# Minibinder design against a bacterial hemagglutinin

The target is a bacterial hemagglutinin, or possibly one domain of it.

Target sequence: MYQFFELEFGKSLKKKSAKTKIQYDGQSIYKVANKTDNPHLKKGDGYYLDALHGDHIEVINKRGNVKAVLNLDGTLNEKKTEEALKQGRKVKGWK

Starting binder sequence: NNPATAGLSPDEAEDLEDLVEDAVDAIDEGVKDEVESFVQVGLENFSPDNFFGLLDRRVAERRAARQ

Here is the predicted structure of the unmutated complex.
Amino acid sequence: MYQFFELEFGKSLKKKSAKTKIQYDGQSIYKVANKTDNPHLKKGDGYYLDALHGDHIEVINKRGNVKAVLNLDGTLNEKKTEEALKQGRKVKGWK
Amino acid sequence: NNPATAGLSPDEAEDLEDLVEDAVDAIDEGVKDEVESFVQVGLENFSPDNFFGLLDRRVAERRAARQ
């Protein structure tokens, strides 16, 4: 997570994010606590870095369902997003 | 009229209200690390006068409601 926050997109997103006590696969989930310029990241959404390769972030809605997967530059990863939606990937305890 | 949101657009005032609600919720739950995180967001995105002005009011309101 530290290296992501040093990238241009990560720096901007970090300013809008609060670290929460909740984790998924050992990755801290951050809450989008203020308005962002990214259409996939709304106030109340959560996100975390992929635990395996750290090469994308997964965005969860207020109910904990993954709604989008973003590349580290903030662009939508369409393939991984489609896979997450088909799997119905959900983070328990986010609500 | 809310003095804590002076100089903010309606959209900015709404953003500040939402953020302060999150911070007050964290305070009420006693989760210090989350309180620090929300305060950091507040100071990154709003003036201290706006953020702490509203935060102090909402904390006071919640204490009054519990009495």
């Amino acid at each position: 997570m530290y290296q992501f926050f040093e990238l241009e997109f990560g720096k901007s997103l970090k300013k809008k994010s609060a670290k929460t006590k909740i984790q998924y696969d050992g990755q801290s989930i951050y809450k989008v606590a203020n308005k962002t310029d990214n259409p996939h990241l709304k106030k109340g959404d959560g996100y975390y870095l992929d635990a395996l390769h750290g090469d994308h972030i997964e965005v969860i809605n207020k109910r904990g369902n993954v709604k989008a997967v973003l590349n580290l530059d903030g662009t939508l990863n369409e393939k991984k997003t489609e896979e997450a939606l088909k799997q119905g990937r959900k983070v328990k305890g986010w609500k | 009229n809310n003095p804590a949101t002076a100089g903010l657009s309606p959209d900015e005032a709404e953003d500040l209200e939402d953020l302060v609600e999150d911070a007050v919720d964290a305070i009420d739950e006693g989760v210090k690390d989350e309180v620090e995180s929300f305060v950091q967001v507040g100071l990154e995105n709003f003036s201290p006068d706006n953020f702490f002005g509203l935060l102090d009011r909402r904390v006071a309101e919640r204490r009054a409601a519990r009495q």

All structures and binding effects described here are computed, and none has been measured.

## 1. Candidate D11E

The swap D11E, in the binder's helix 1, is predicted to bind better. Asp11 has no steady contact with the target, whereas Glu11 forms a salt bridge with the target's Lys35. Glutamate carries the same charge on a side chain one methylene longer, which probably supplies the missing reach. This candidate becomes the running best.

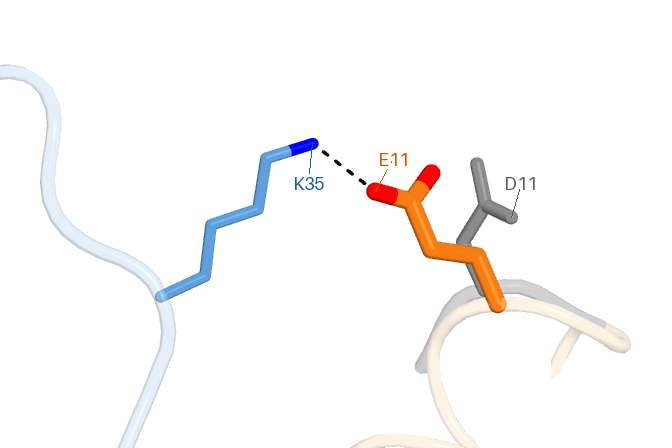
D11E near the target's Lys35, with the old side chain in gray, the new one in orange and target residues in blue. In every panel, a dashed line is a polar contact in that particular model; a bond that most other predictions lack is treated as absent in the text.

## 2. Candidate V31E, E44S

With V31E and E44S together, predicted binding is essentially unchanged. The binder's loop residue Val31 packs against the target's Lys21, and Glu31 keeps that contact while adding a salt bridge. In helix 2, Ser44 only grazes the target's Lys15, as Glu44 does. The binder's Leu19 also gains contact with the target's Ala33.

The new contacts bring no net benefit, perhaps because an exposed salt bridge barely repays the cost of shedding water, or because the swaps offset each other. Neither is kept.

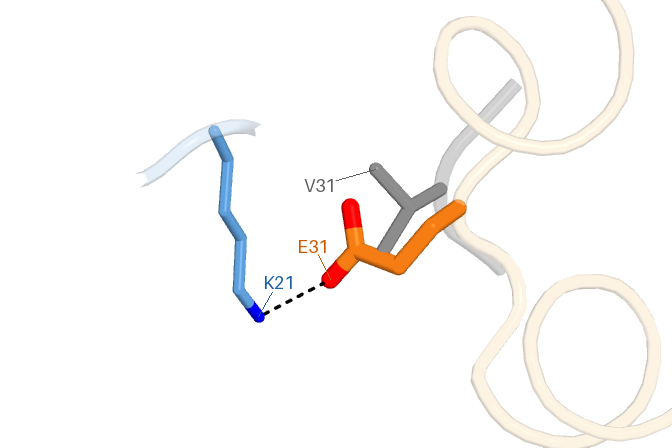
V31E beside the target's Lys21.

## 3. Candidate E34R

E34R is strongly disfavored by the calculation. The binder's Glu34, in helix 2, rests against the target's Thr20 and hydrogen-bonds to the backbone of Lys21. With arginine there, the complex has no reliable modelled arrangement. A long, positive side chain plausibly suits this lysine-rich stretch poorly, and it cannot accept a hydrogen bond as a carboxylate can. Glu34 stays.

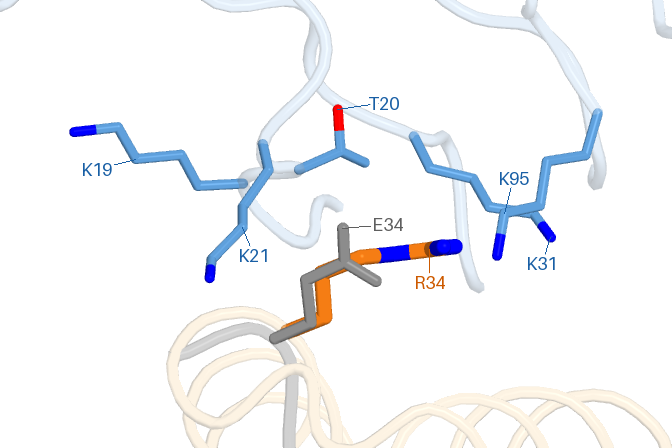
E34R laid onto the earlier design's pose, with the target's Lys19, Thr20, Lys21, Lys31 and Lys95.

## 4. Candidate E29W, E34Y, S37R, N45H

Combining E29W, E34Y, S37R and N45H gives a much lower predicted affinity. In the running best, Glu29 of helix 1 forms a salt bridge with the target's Lys95. Along helix 2, Glu34 meets the target's Thr20 and Lys21, and Ser37 sits against its Ala18. The binder's Asn45 hydrogen-bonds to the target's Lys15 backbone and to Lys16 and Asn34, also packing against the latter pair.

The candidate cannot be placed on the target with confidence. Lost negative charge and added bulk are both plausible causes, but no single swap can be blamed. All are dropped.

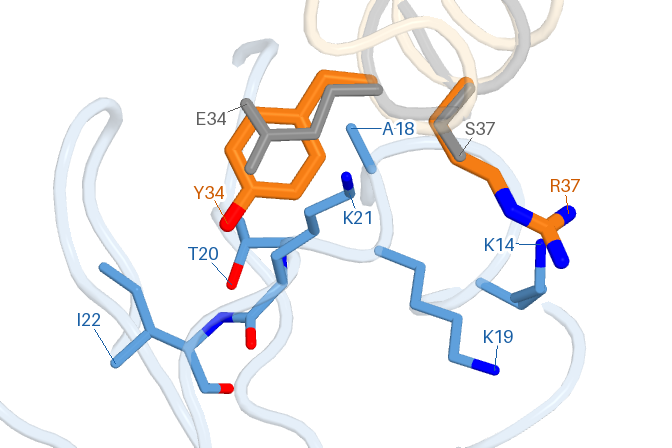
E34Y and S37R laid onto the earlier design's pose, with target residues including Ala18, Thr20 and Lys21.

## 5. Candidate E29Q, F38L, V41I, F46A

The set E29Q, F38L, V41I and F46A is computed to be highly unfavorable. In helix 2 of the running best, Phe38 lies against the target's Ala18, Lys31 and Ala33, while Val41 covers Lys16, Ser17, Ala18 and Ala33. The binder's loop residue Phe46 brushes the target's Asn34, and Glu29 pairs with Lys95.

No dependable binding geometry emerges. The swaps neutralize a charge, remove aromatic rings and enlarge a valine. Small target residues such as alanine let a helix approach closely, so the fit here may be sensitive to shape, although the individual effects cannot be separated. The running best stands.

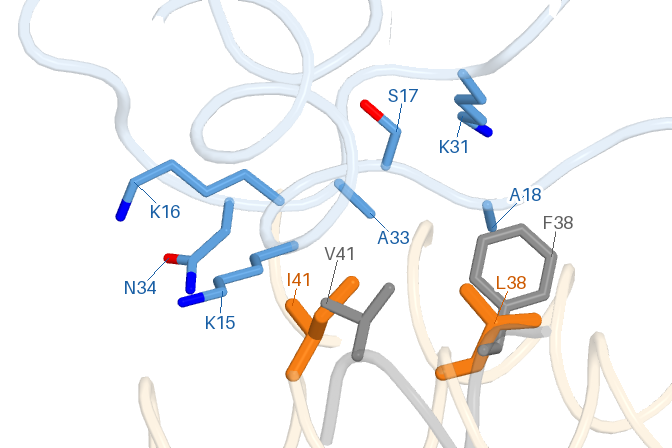
V41I and F38L, with target residues including Lys16, Ser17, Ala18, Lys31 and Ala33.

## 6. Candidate E14H

Predicted binding is reduced by E14H, in helix 1. The binder's Glu14 and its replacement both make only marginal contact with the target's Lys43, so direct contacts do not explain the loss. Glutamate may help through longer-range attraction to the lysine, and it also supports a helix better than histidine does. The swap is not kept.

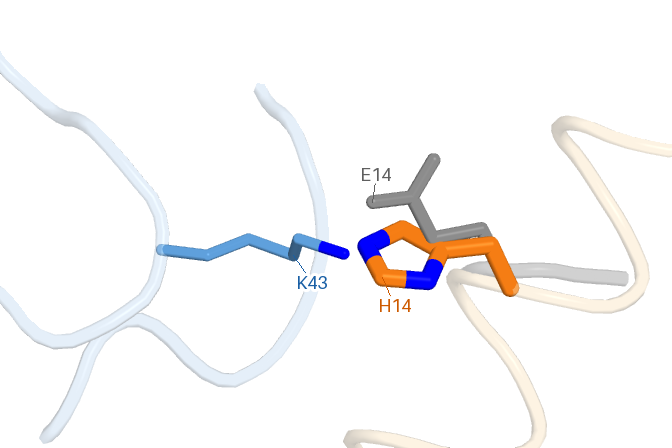
E14H near the target's Lys43.

## 7. Candidate E14P

E14P, at the same position, is predicted to bind far worse. The faint contact between the binder's Glu14 and the target's Lys43 gives way to a complex whose arrangement is uncertain. Proline removes the charge and lacks the backbone NH that a helix uses for hydrogen bonding. It may therefore distort helix 1 just beside the binder's Asp15 and Asp18, which form salt bridges with Lys43 from the starting design onward. Glu14 remains.

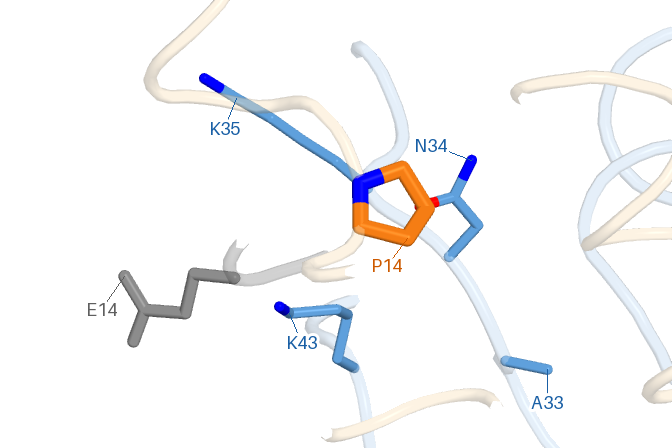
E14P laid onto the earlier design's pose, with the target's Ala33, Asn34, Lys35 and Lys43.

## 8. Candidate F46L

Predicted affinity is much lower with F46L. The binder's Phe46, in the loop after helix 2, touches the target's Asn34 only lightly, yet with leucine the model finds no convincing way to seat the binder. So slight a contact does not account for the drop. The flat ring may support the binder's own structure in a way that a branched side chain cannot. Phe46 is retained.

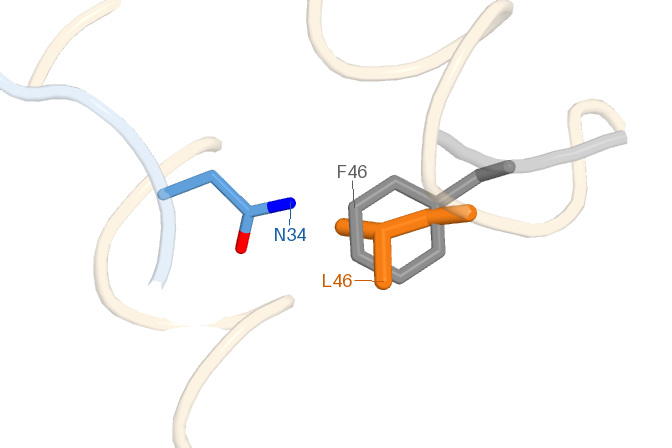
F46L near the target's Asn34.

## 9. Candidate V31W

The calculation disfavors V31W. The binder's Val31 packs against the target's Lys21, while the tryptophan version has no well-defined placement. The large indole may be hard to accommodate between the binder's loop and this edge of the target. The swap is discarded.

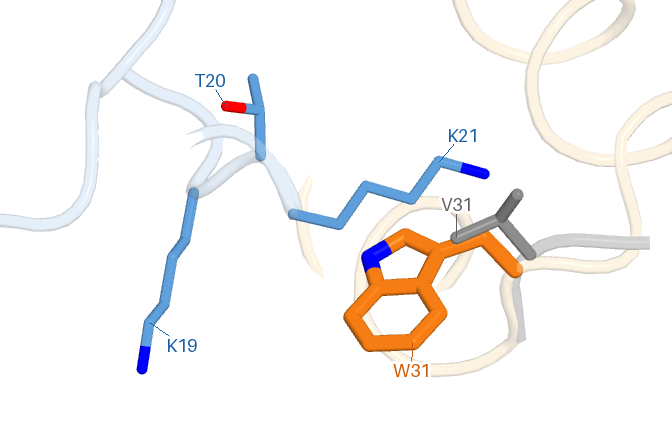
V31W with the target's Lys19, Thr20 and Lys21.

## 10. Candidate D22F, E44V

Predicted binding is improved by D22F together with E44V. In helix 1, Asp22 forms a salt bridge with the target's Lys31. Phe22 gives that up and instead packs against the target's Lys31, Ala33 and Gly44. In helix 2, Val44 settles against the target's Lys15, which Glu44 hardly reaches. The binder's Asp18 also gains packing against Lys43.

Lysine has a hydrocarbon stem beneath its charged tip, and alanine and glycine leave room for a ring, so nonpolar side chains can suit even this positive surface. The gain belongs to the pair, and both swaps enter the running best.

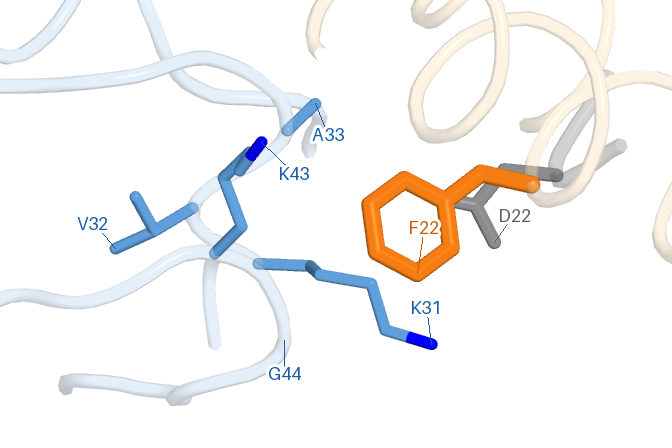
D22F with the target's Lys31, Val32, Ala33, Lys43 and Gly44.

## 11. Candidate E14R, F22T, E34D, F46L

A candidate carrying E14R, F22T, E34D and F46L is predicted to bind much worse. In the running best, Glu14 lies near the target's Lys43, Phe22 covers Lys31, Ala33 and Gly44, Glu34 meets Thr20 and Lys21, and Phe46 now packs against Asn34.

The candidate's position on the target is unresolved. It puts a positive charge near a lysine, shortens an acid and removes aromatic rings. F46L is already strongly disfavored alone in candidate 8, so this result says little about the other swaps. None is carried forward.

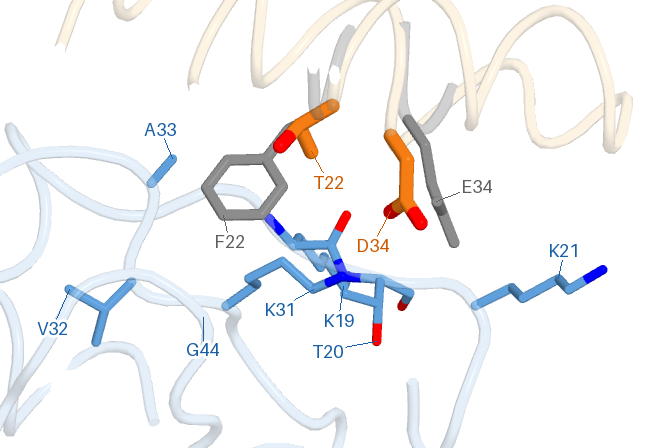
F22T and E34D laid onto the earlier design's pose, with target residues including Thr20, Lys21, Lys31, Ala33 and Gly44.

## 12. Candidate F46Y

F46Y is computed to be favorable. The binder's Tyr46 packs against the target's Asn34, as Phe46 does, and adds a hydrogen bond to it. The binder's Asp15 also picks up contact with the target's Lys35. Tyrosine keeps the ring that leucine lacks and offers a hydroxyl to a polar neighbor, which likely explains why those swaps fare so differently. Tyr46 joins the running best.

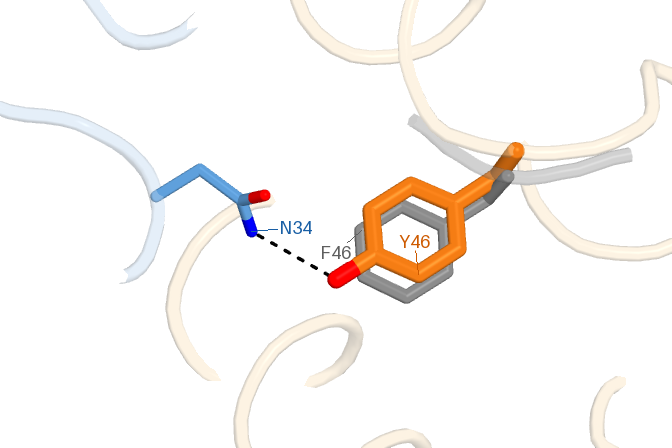
F46Y beside the target's Asn34.

## 13. Candidate F22L

With F22L, predicted binding is sharply reduced. The binder's Leu22 still packs against the target's Lys31 and Ala33, but loses the contact that Phe22 makes with Gly44. Hydrophobic character alone appears insufficient, and the broad, flat ring probably covers this patch more completely. Phe22 stays.

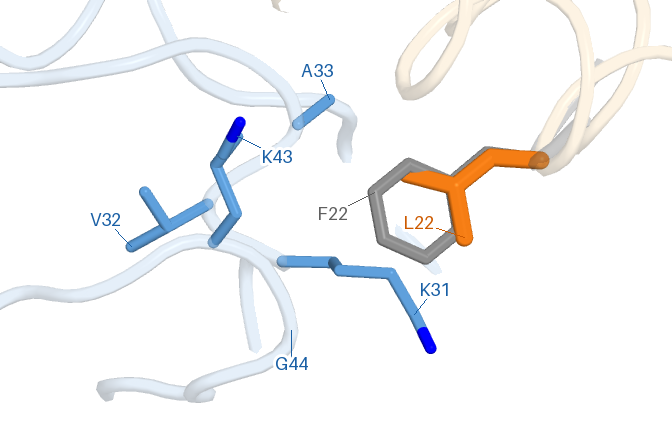
F22L with the target's Lys31, Val32, Ala33, Lys43 and Gly44.

## 14. Candidate P3A, V31N, D56R, R57L

Predicted affinity is higher with P3A, V31N, D56R and R57L combined. Binder position 3, in the opening loop, and positions 56 and 57, in helix 3, have no steady target contact before or after. Asn31 skims the target's Lys21, as Val31 does by this stage. The binder's Glu34 actually loses its hydrogen bond to the Lys21 backbone.

The contacts do not explain the improvement, which may arise within the binder's own fold. The whole set passes into the running best.

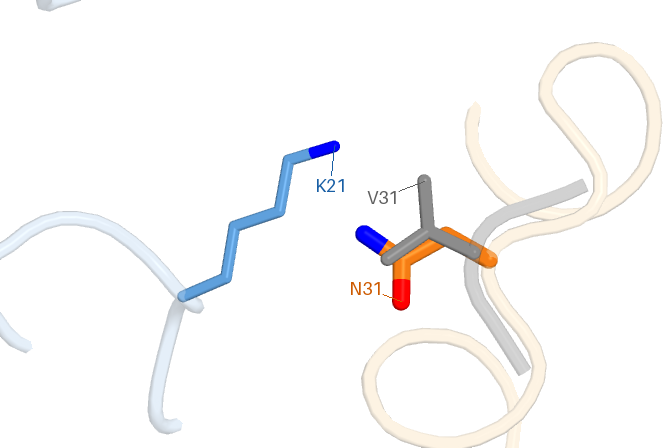
V31N near the target's Lys21.

## 15. Candidate L19F

L19F, in helix 1, is computed to be very unfavorable. The binder's Leu19 packs against the target's Ala33, and with phenylalanine the bound arrangement becomes unreliable. The binder's Phe22, Phe38 and Val41 also converge on that alanine, so another ring may overcrowd the site. Leu19 is kept.

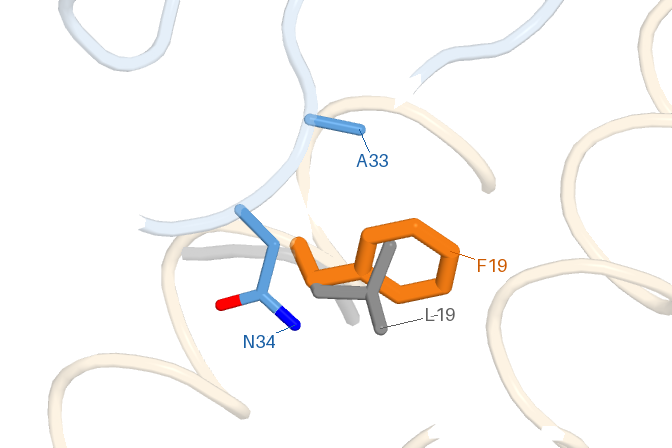
L19F with the target's Ala33 and Asn34.

## 16. Candidate A23V, E34A

The pair A23V and E34A is heavily disfavored by the calculation. Binder position 23, in helix 1, has no steady target contact as either residue. Ala34 loses the packing that Glu34 makes against the target's Thr20. That loss may matter, but the branched valine could also strain the binder's helix, and the effects are not isolated. Both swaps are dropped.

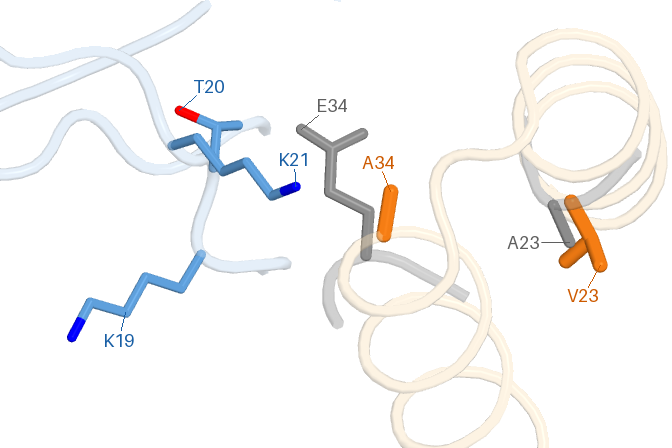
E34A and A23V, with the target's Lys19, Thr20 and Lys21.

## The final design

The best design overall is candidate 14, which carries P3A, D11E, D22F, V31N, E44V, F46Y, D56R and R57L. It is predicted to bind far better than the starting design, and its interface is modelled with confidence.

Final binder sequence: NNAATAGLSPEEAEDLEDLVEFAVDAIDEGNKDEVESFVQVGLVNYSPDNFFGLLRLRVAERRAARQ

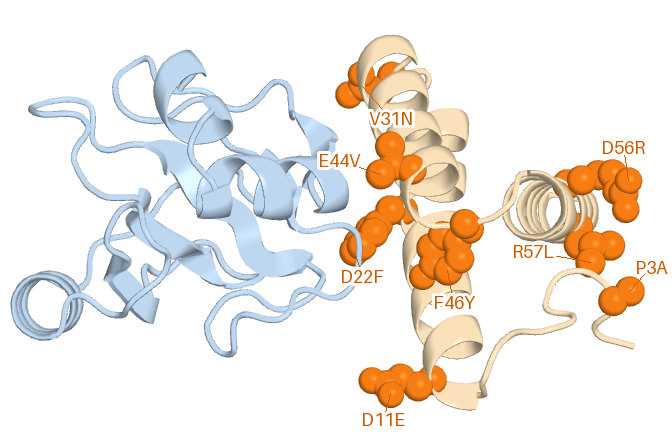
The whole final complex, with the target in pale blue, the binder in pale orange and side chains that differ from the start as orange spheres.

## What this target wants from a binder

The predictions favor a closely fitted nonpolar center. The binder's Leu19, Phe22, Phe38 and Val41 gather around the target's Ala33, with Phe22 extending over Lys31 and Gly44, and Ser37 sitting against Ala18. Position 22 does much better with phenylalanine than leucine, while position 19 shows the reverse preference.

Around that center, the models favor acids long enough to reach target lysines: Glu11 for Lys35, and Asp15 and Asp18 for Lys43. At the end of helix 2, the binder's Val44 packs against Lys15 and Asn45 hydrogen-bonds to Lys15 and Lys16. Position 46 prefers an aromatic ring, with tyrosine best among those tried and bonding to the target's Asn34. Glu34, against the target's Thr20, is worth keeping, since every candidate that replaces it is strongly disfavored, although only arginine is tested alone.

The calculations argue against histidine or proline at binder position 14, tryptophan at 31 and leucine at 46. They also suggest that a salt bridge is no guarantee of a gain on this lysine-rich surface, where packing against a lysine's stem can be a useful alternative.